The target was a gamma-glutamylcyclotransferase from an unclassified Erythrobacter, possibly a single domain of the protein, and the binder was a 118-residue nanobody. Numbering is sequential along each chain rather than by an antibody scheme.

Target sequence: MRLFLYGVLLGDIAQGAARRLADKIDDGFPAVATGRLYVVEDAEGPFPAFVPDPAAGPVRGMVHEVEPQVMATIDIFERAGEDYDRRSIPLYAPDGTAIPAGAYCWRGPVEGLERIEHGDFARWLDESGRRPYGA

Starting nanobody: QVQLQESGGGLVQAGGSLRLSCAASGTIDNSNIAGWYRQAPGKEREFVATIITPTVIVYADSVKGRFTISRDNAKNTVYLQMNSLKPEDTAVYYCAVEDISNPFPEYWGQGTQVTVSS

The site spanned a largely nonpolar patch (target Pro30 to Val32, Tyr92 and Pro94), the stretch from Ala55 to Pro58, Arg60 on a strand and Arg123 on a helix. At the start, the nanobody's CDR3 reached the patch and both arginines, while CDR1, CDR2 and framework Phe47 lay over the uncharged parts. All structures and binding effects here were computed, and however believable, they remain unmeasured predictions.

The first design combined T50A in CDR2 with I100L, P103R and F104K in CDR3, and predicted affinity rose. Where the binder's Pro103 had hardly met the target, Arg103 formed salt bridges with target Asp12 and Asp120 and lay against Ala122 and Arg60, despite the latter's like charge. Leu100 kept the isoleucine's contacts, including a backbone hydrogen bond to target Arg60, and added Val32. Ala50 and Lys104 gave up contacts with target Pro58 and Arg123, respectively. The salt bridges were a plausible source of the gain, though no mutation was isolated. This design became the parent.

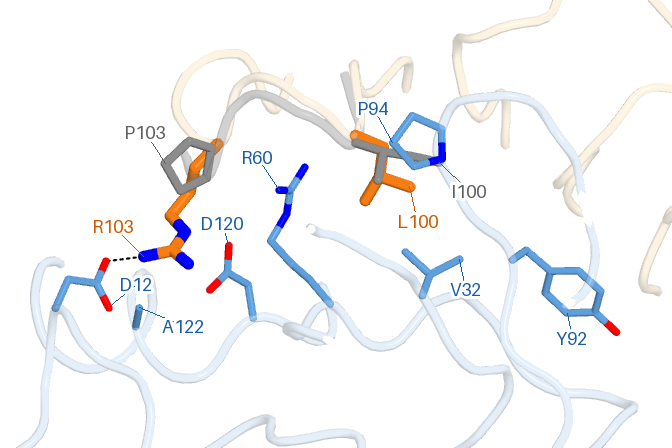
I100L and P103R near target Asp12, Val32, Arg60 and Asp120, with old side chains gray, new ones orange and target residues blue. These views use one predicted model apiece and draw its polar contacts as dashes; the discussion ignores those that don't recur across predictions.

With R103F, predicted binding was reduced. The variant could not be placed reliably on the target. A phenyl ring has no charge to offer target Asp12 and Asp120, so losing the salt bridges was the likely cost.

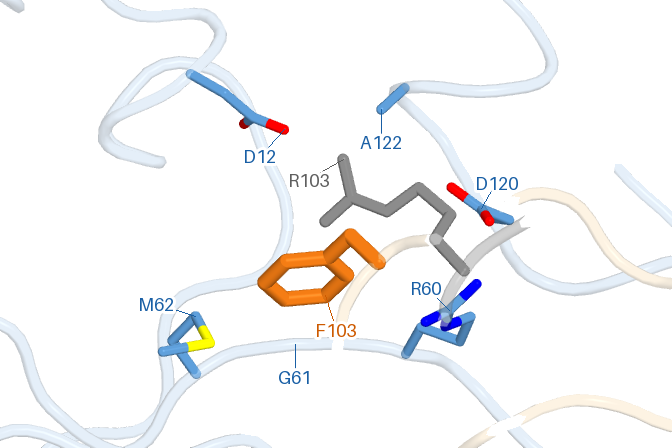
R103F with target Asp12, Arg60 and Asp120.

V58I, in CDR2, ranked lower than the parent. The binder's Val58 had rested on target Ala55, whereas isoleucine touched Thr34 and Gly57 instead. One extra carbon thus changed the packing, suggesting that valine fitted this loop closely.

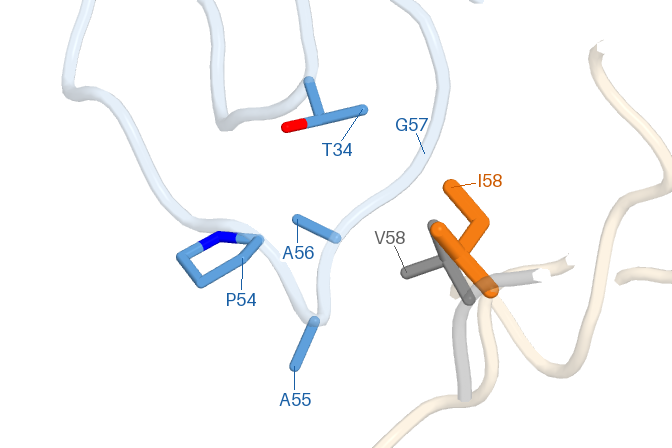
V58I with target Thr34, Ala55 and Gly57.

A design carrying I33L, V56L, V58I and K104S came out far behind in the prediction. No dependable pose emerged. In the parent, binder Ile33 had covered target Val32 and Pro58, Val56 had met Tyr92, and Lys104 had no lasting partner. Reshaping several nonpolar contacts at once may have spoiled the fit, but only V58I had been tested alone.

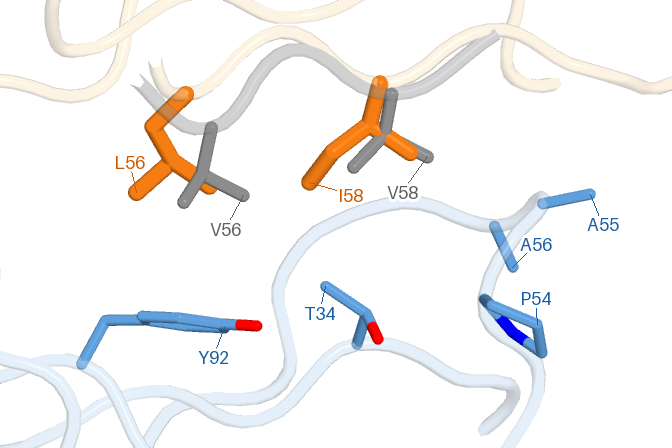
V58I and V56L near target Ala55 and Tyr92, with the variant laid onto the parent's pose.

R103D made predicted affinity fall. The salt bridges disappeared, and the new carboxylate sat near target Asp12, where repulsion would be expected. Fresh contacts from binder Arg45 to target Glu117 and from Leu100 to Arg60 evidently did not compensate.

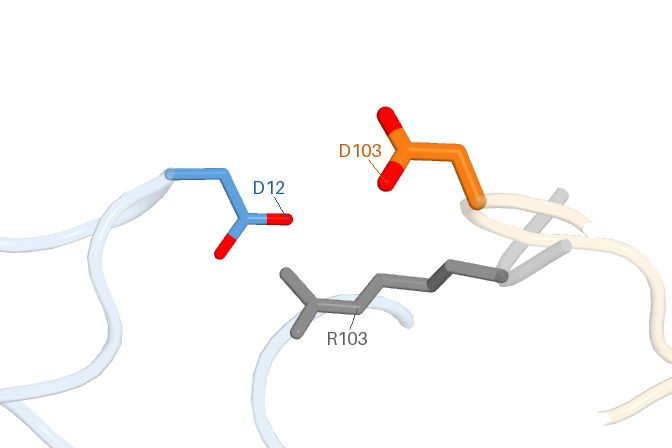
R103D and target Asp12, with the parent laid onto the new pose.

For V58F, predicted binding was sharply reduced. The complex had no well-defined arrangement. Together with the isoleucine result, this suggested little room beside target Ala55 for anything larger than valine.

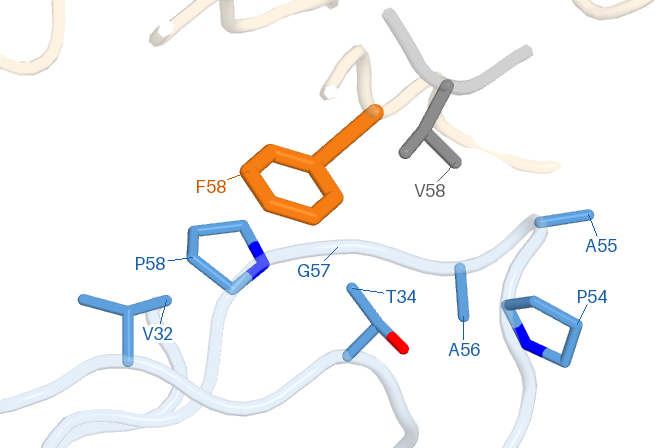
V58F with target Thr34 and Pro54 to Pro58.

R103W came out behind the parent in the prediction. Tryptophan lay along target Arg60, Gly61 and Met62 but engaged neither Asp12 nor Asp120. Broad aromatic packing appeared to be a poor substitute for charge pairing here.

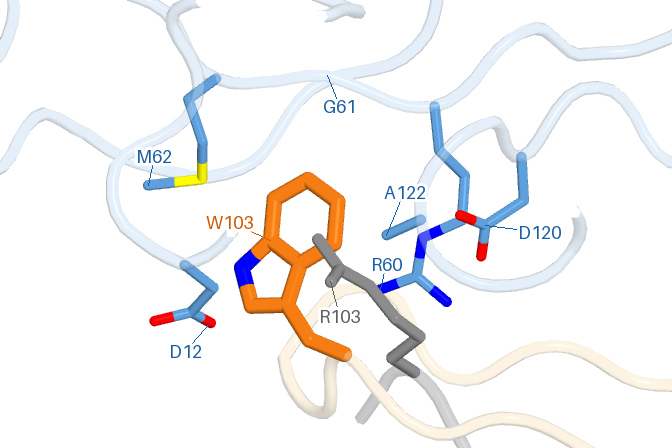
R103W with target Asp12, Arg60 to Met62 and Asp120.

S31L and I33N in CDR1, together with D99M and E106Y in CDR3, sent predicted affinity down steeply. The modelled placement was too uncertain to read contacts from. Binder Ser31 had no regular partner to lose, but I33N put a polar group where isoleucine had met target Val32 and Pro58, and E106Y removed the charge paired with Arg123. Binder Asp99 had bonded to target Arg60 through backbone, which methionine could in principle retain. Blame could not be divided among them.

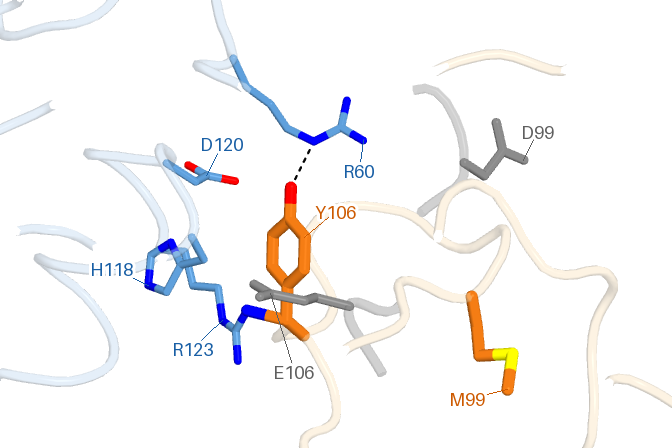
E106Y and D99M near target Arg60, Asp120 and Arg123.

Pairing V58N with R103N gave a design that ranked much lower. It lacked a trustworthy pose. Asparagine is polar where valine had met target Ala55, and neutral where arginine had met the aspartates, so either mutation could have contributed.

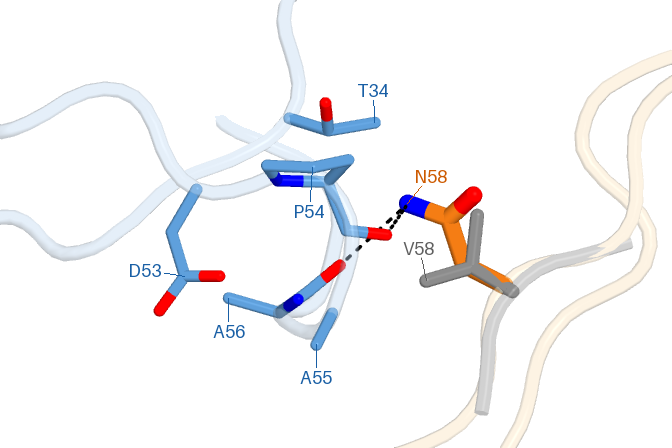
V58N with target Thr34 and Asp53 to Ala56.

After S31A, predicted binding was essentially unchanged. Neither serine nor alanine at this CDR1 position held a lasting contact with the target. Elsewhere, binder Asp99 and Leu100 lost their backbone hydrogen bonds to target Arg60 while Glu98 packed against it, with no evident net effect. The parent was kept.

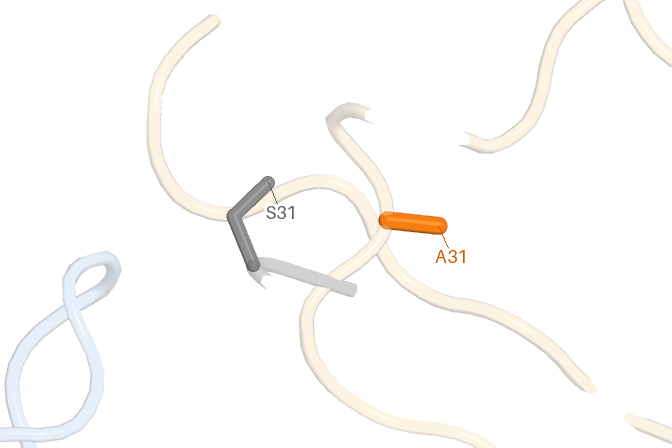
S31A, with the parent laid onto the new pose and no target residue close enough to draw.

When I33F and L100Y were introduced together, predicted affinity fell a long way. No convincing complex was obtained. Both mutations put rings where aliphatic side chains had shared target Val32. Crowding, or a tyrosine hydroxyl on a nonpolar surface, might have been responsible, but the two were not separated.

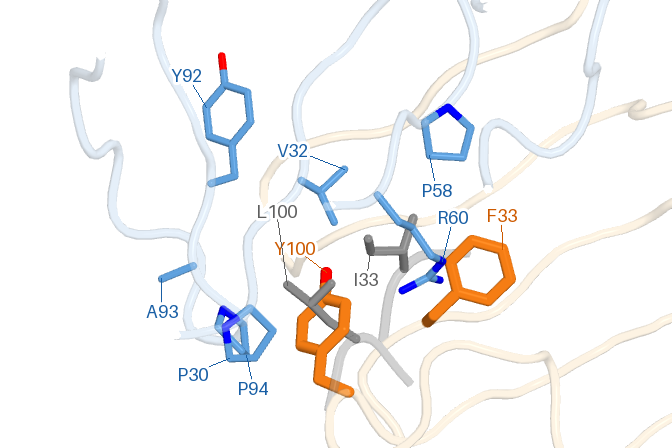
L100Y and I33F near target Val32, Pro58 and Pro94.

The combination of Y59D in CDR2 and L100F came out ahead in the prediction. Phe100 kept target Ala31, Val32, Pro94 and the backbone bond to Arg60, and exchanged Pro30 for Ala93. Binder position 59 only grazed target Ala55 before and after. Around them, binder Ile33 lost its contacts, Ile52 moved from target Tyr92 to Val32, and Lys104 gained a salt bridge with Asp126. A ring filling the nonpolar patch was a reasonable explanation, although Y59D could not be excluded. Both mutations passed into the new parent.

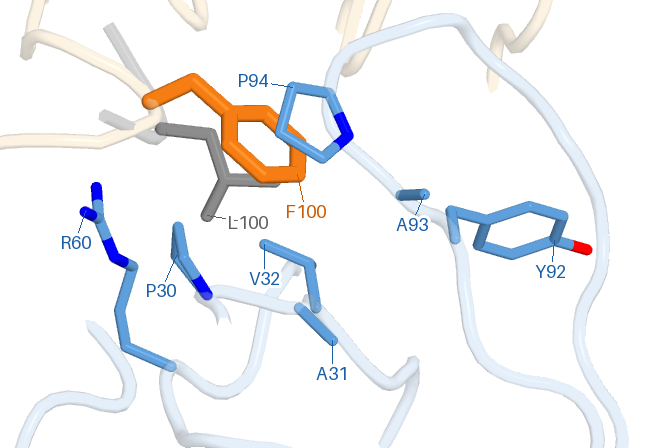
L100F with target Pro30 to Val32, Ala93 and Pro94.

F100Q ranked far below this parent. Its position on the target was unresolved. Glutamine could still offer the same backbone to target Arg60, so the loss pointed to the side chain: a polar amide probably suited Ala31, Val32, Ala93 and Pro94 poorly.

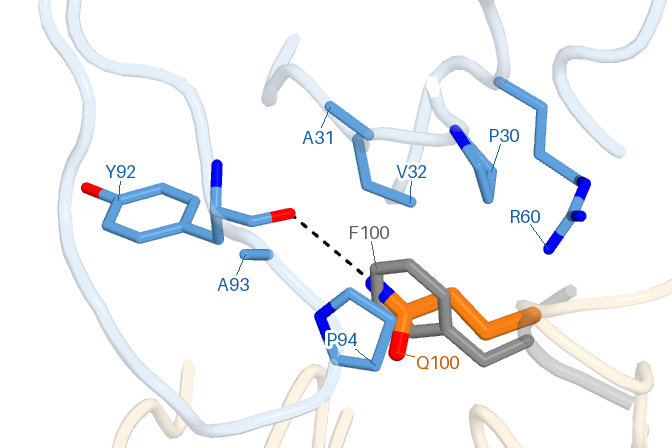
F100Q with target Ala31, Val32, Arg60, Ala93 and Pro94.

With T53I in CDR2 and S101W in CDR3, predicted binding was greatly reduced. The prediction did not settle on a pose. Binder Thr53 had sat against target Gly96, and Ser101 had skimmed Pro30, Arg60 and Pro94. Both replacements were bulkier and may not have fitted, though neither was tested alone.

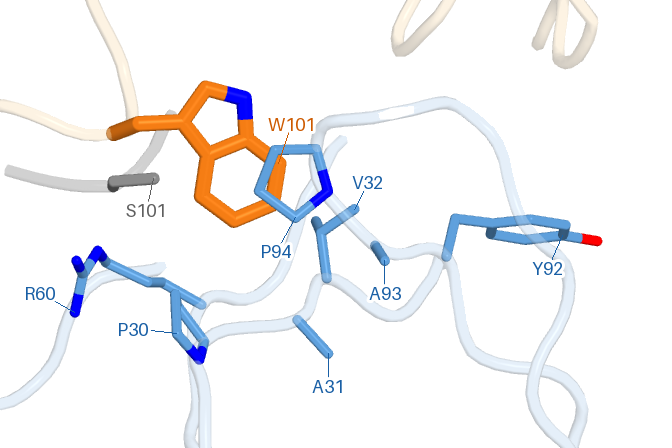
S101W with target Pro30, Arg60 and Pro94.

K104Y raised predicted affinity. Lysine's salt bridge with target Asp126 gave way to a hydrogen bond, and the tyrosine also packed against Arg123, as the original phenylalanine had. Binder Glu98 gained a salt bridge with that arginine, and Arg103 packed on it too. Tyrosine seemed to serve both helix residues, offering a ring to one and a hydrogen bond to the other. The design was carried forward as the parent.

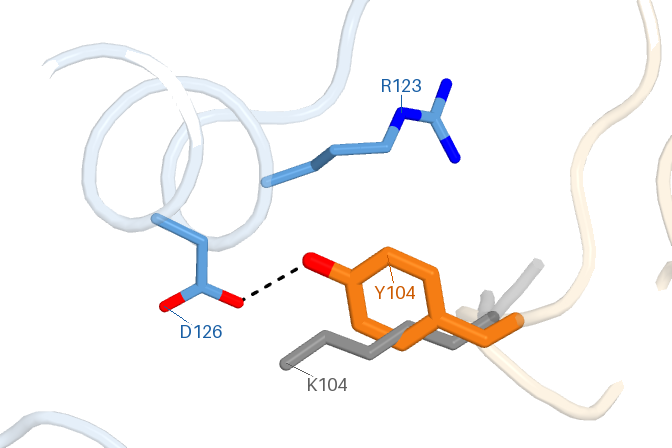
K104Y with target Arg123 and Asp126.

A design with V56L, N102D, R103S and Y104E finished well behind in the prediction. Binder Leu56 still met target Tyr92, and position 102 remained marginal to Arg60. Ser103, however, kept only its contact with Arg60, while Glu104 scarcely reached Arg123 and lost Asp126. The salt bridge from binder Glu98 to Arg123 also went. The losses clustered around the target's aspartates and helix, making R103S and Y104E the likelier causes.

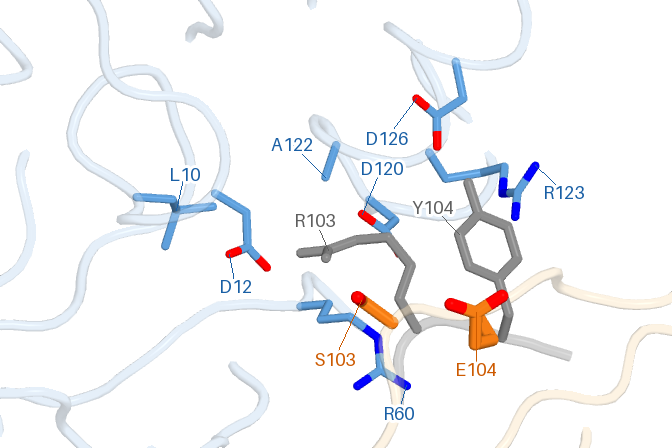
R103S and Y104E near target Asp12, Asp120, Arg123 and Asp126.

Y104T lowered predicted affinity. Threonine made a backbone hydrogen bond to target Arg123 but lost the packing there and the bond to Asp126, and neighbouring binder Arg103 let go of Arg123. A hydroxyl alone was apparently insufficient without tyrosine's reach and ring.

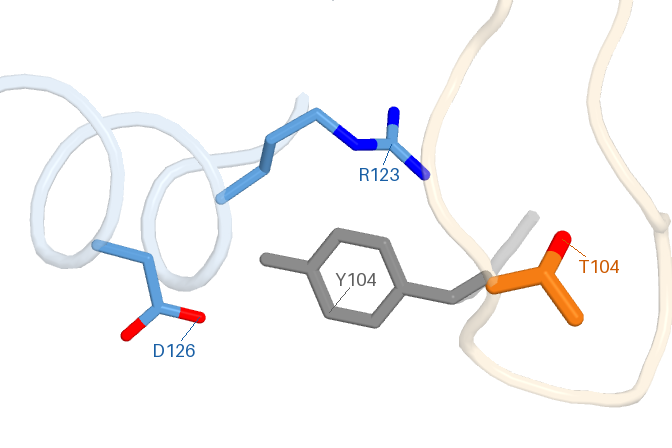
Y104T with target Arg123 and Asp126.

The set D59L, E98D, S101F and N102Y ranked much lower than the parent. Binder Asp98 kept the salt bridge with target Arg60 but lost the one with Arg123, perhaps because it was shorter, and lay near the like-charged Asp120. Binder Tyr104 also came off Arg123. Phe101 gained packing on target Pro30 and Pro94, while positions 59 and 102 stayed peripheral. A weaker hold on the helix may have outweighed that gain, but no single mutation could be blamed.

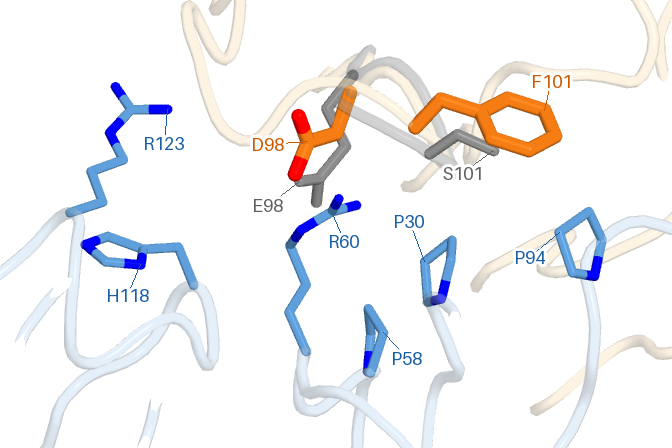
E98D and S101F near target Pro30, Arg60, Pro94 and Arg123.

The best design overall was the one made by K104Y, which differed from the start by T50A, Y59D, I100F, P103R and F104Y. It ranked far higher than the starting nanobody in the prediction, with an interface modelled at moderate confidence.

Final nanobody: QVQLQESGGGLVQAGGSLRLSCAASGTIDNSNIAGWYRQAPGKEREFVAAIITPTVIVDADSVKGRFTISRDNAKNTVYLQMNSLKPEDTAVYYCAVEDFSNRYPEYWGQGTQVTVSS

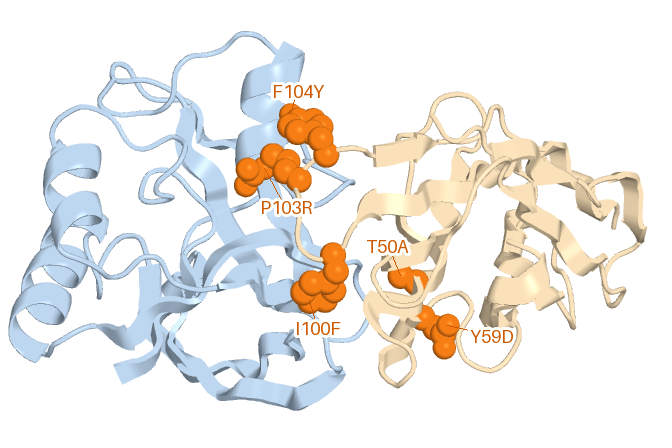
The whole final complex, with the target pale blue, the binder pale orange and side chains that differ from the start as orange spheres.

Against this target, the predictions favored an interface carried mainly by CDR3. They favored a hydrophobic residue at binder position 100, with phenylalanine in the best design, to cover target Ala31, Val32, Ala93 and Pro94; arginine at 103 to pair with Asp12 and Asp120; and tyrosine at 104 to engage Arg123 and Asp126. Glutamates at binder positions 98 and 106 complemented the target's arginines, though neither was tested alone, and compact Val58 suited the loop at target Ala55. The predictions argued against a polar amide at 100, an aromatic or acidic residue at 103, a short side chain at 104 and anything bulkier than valine at 58.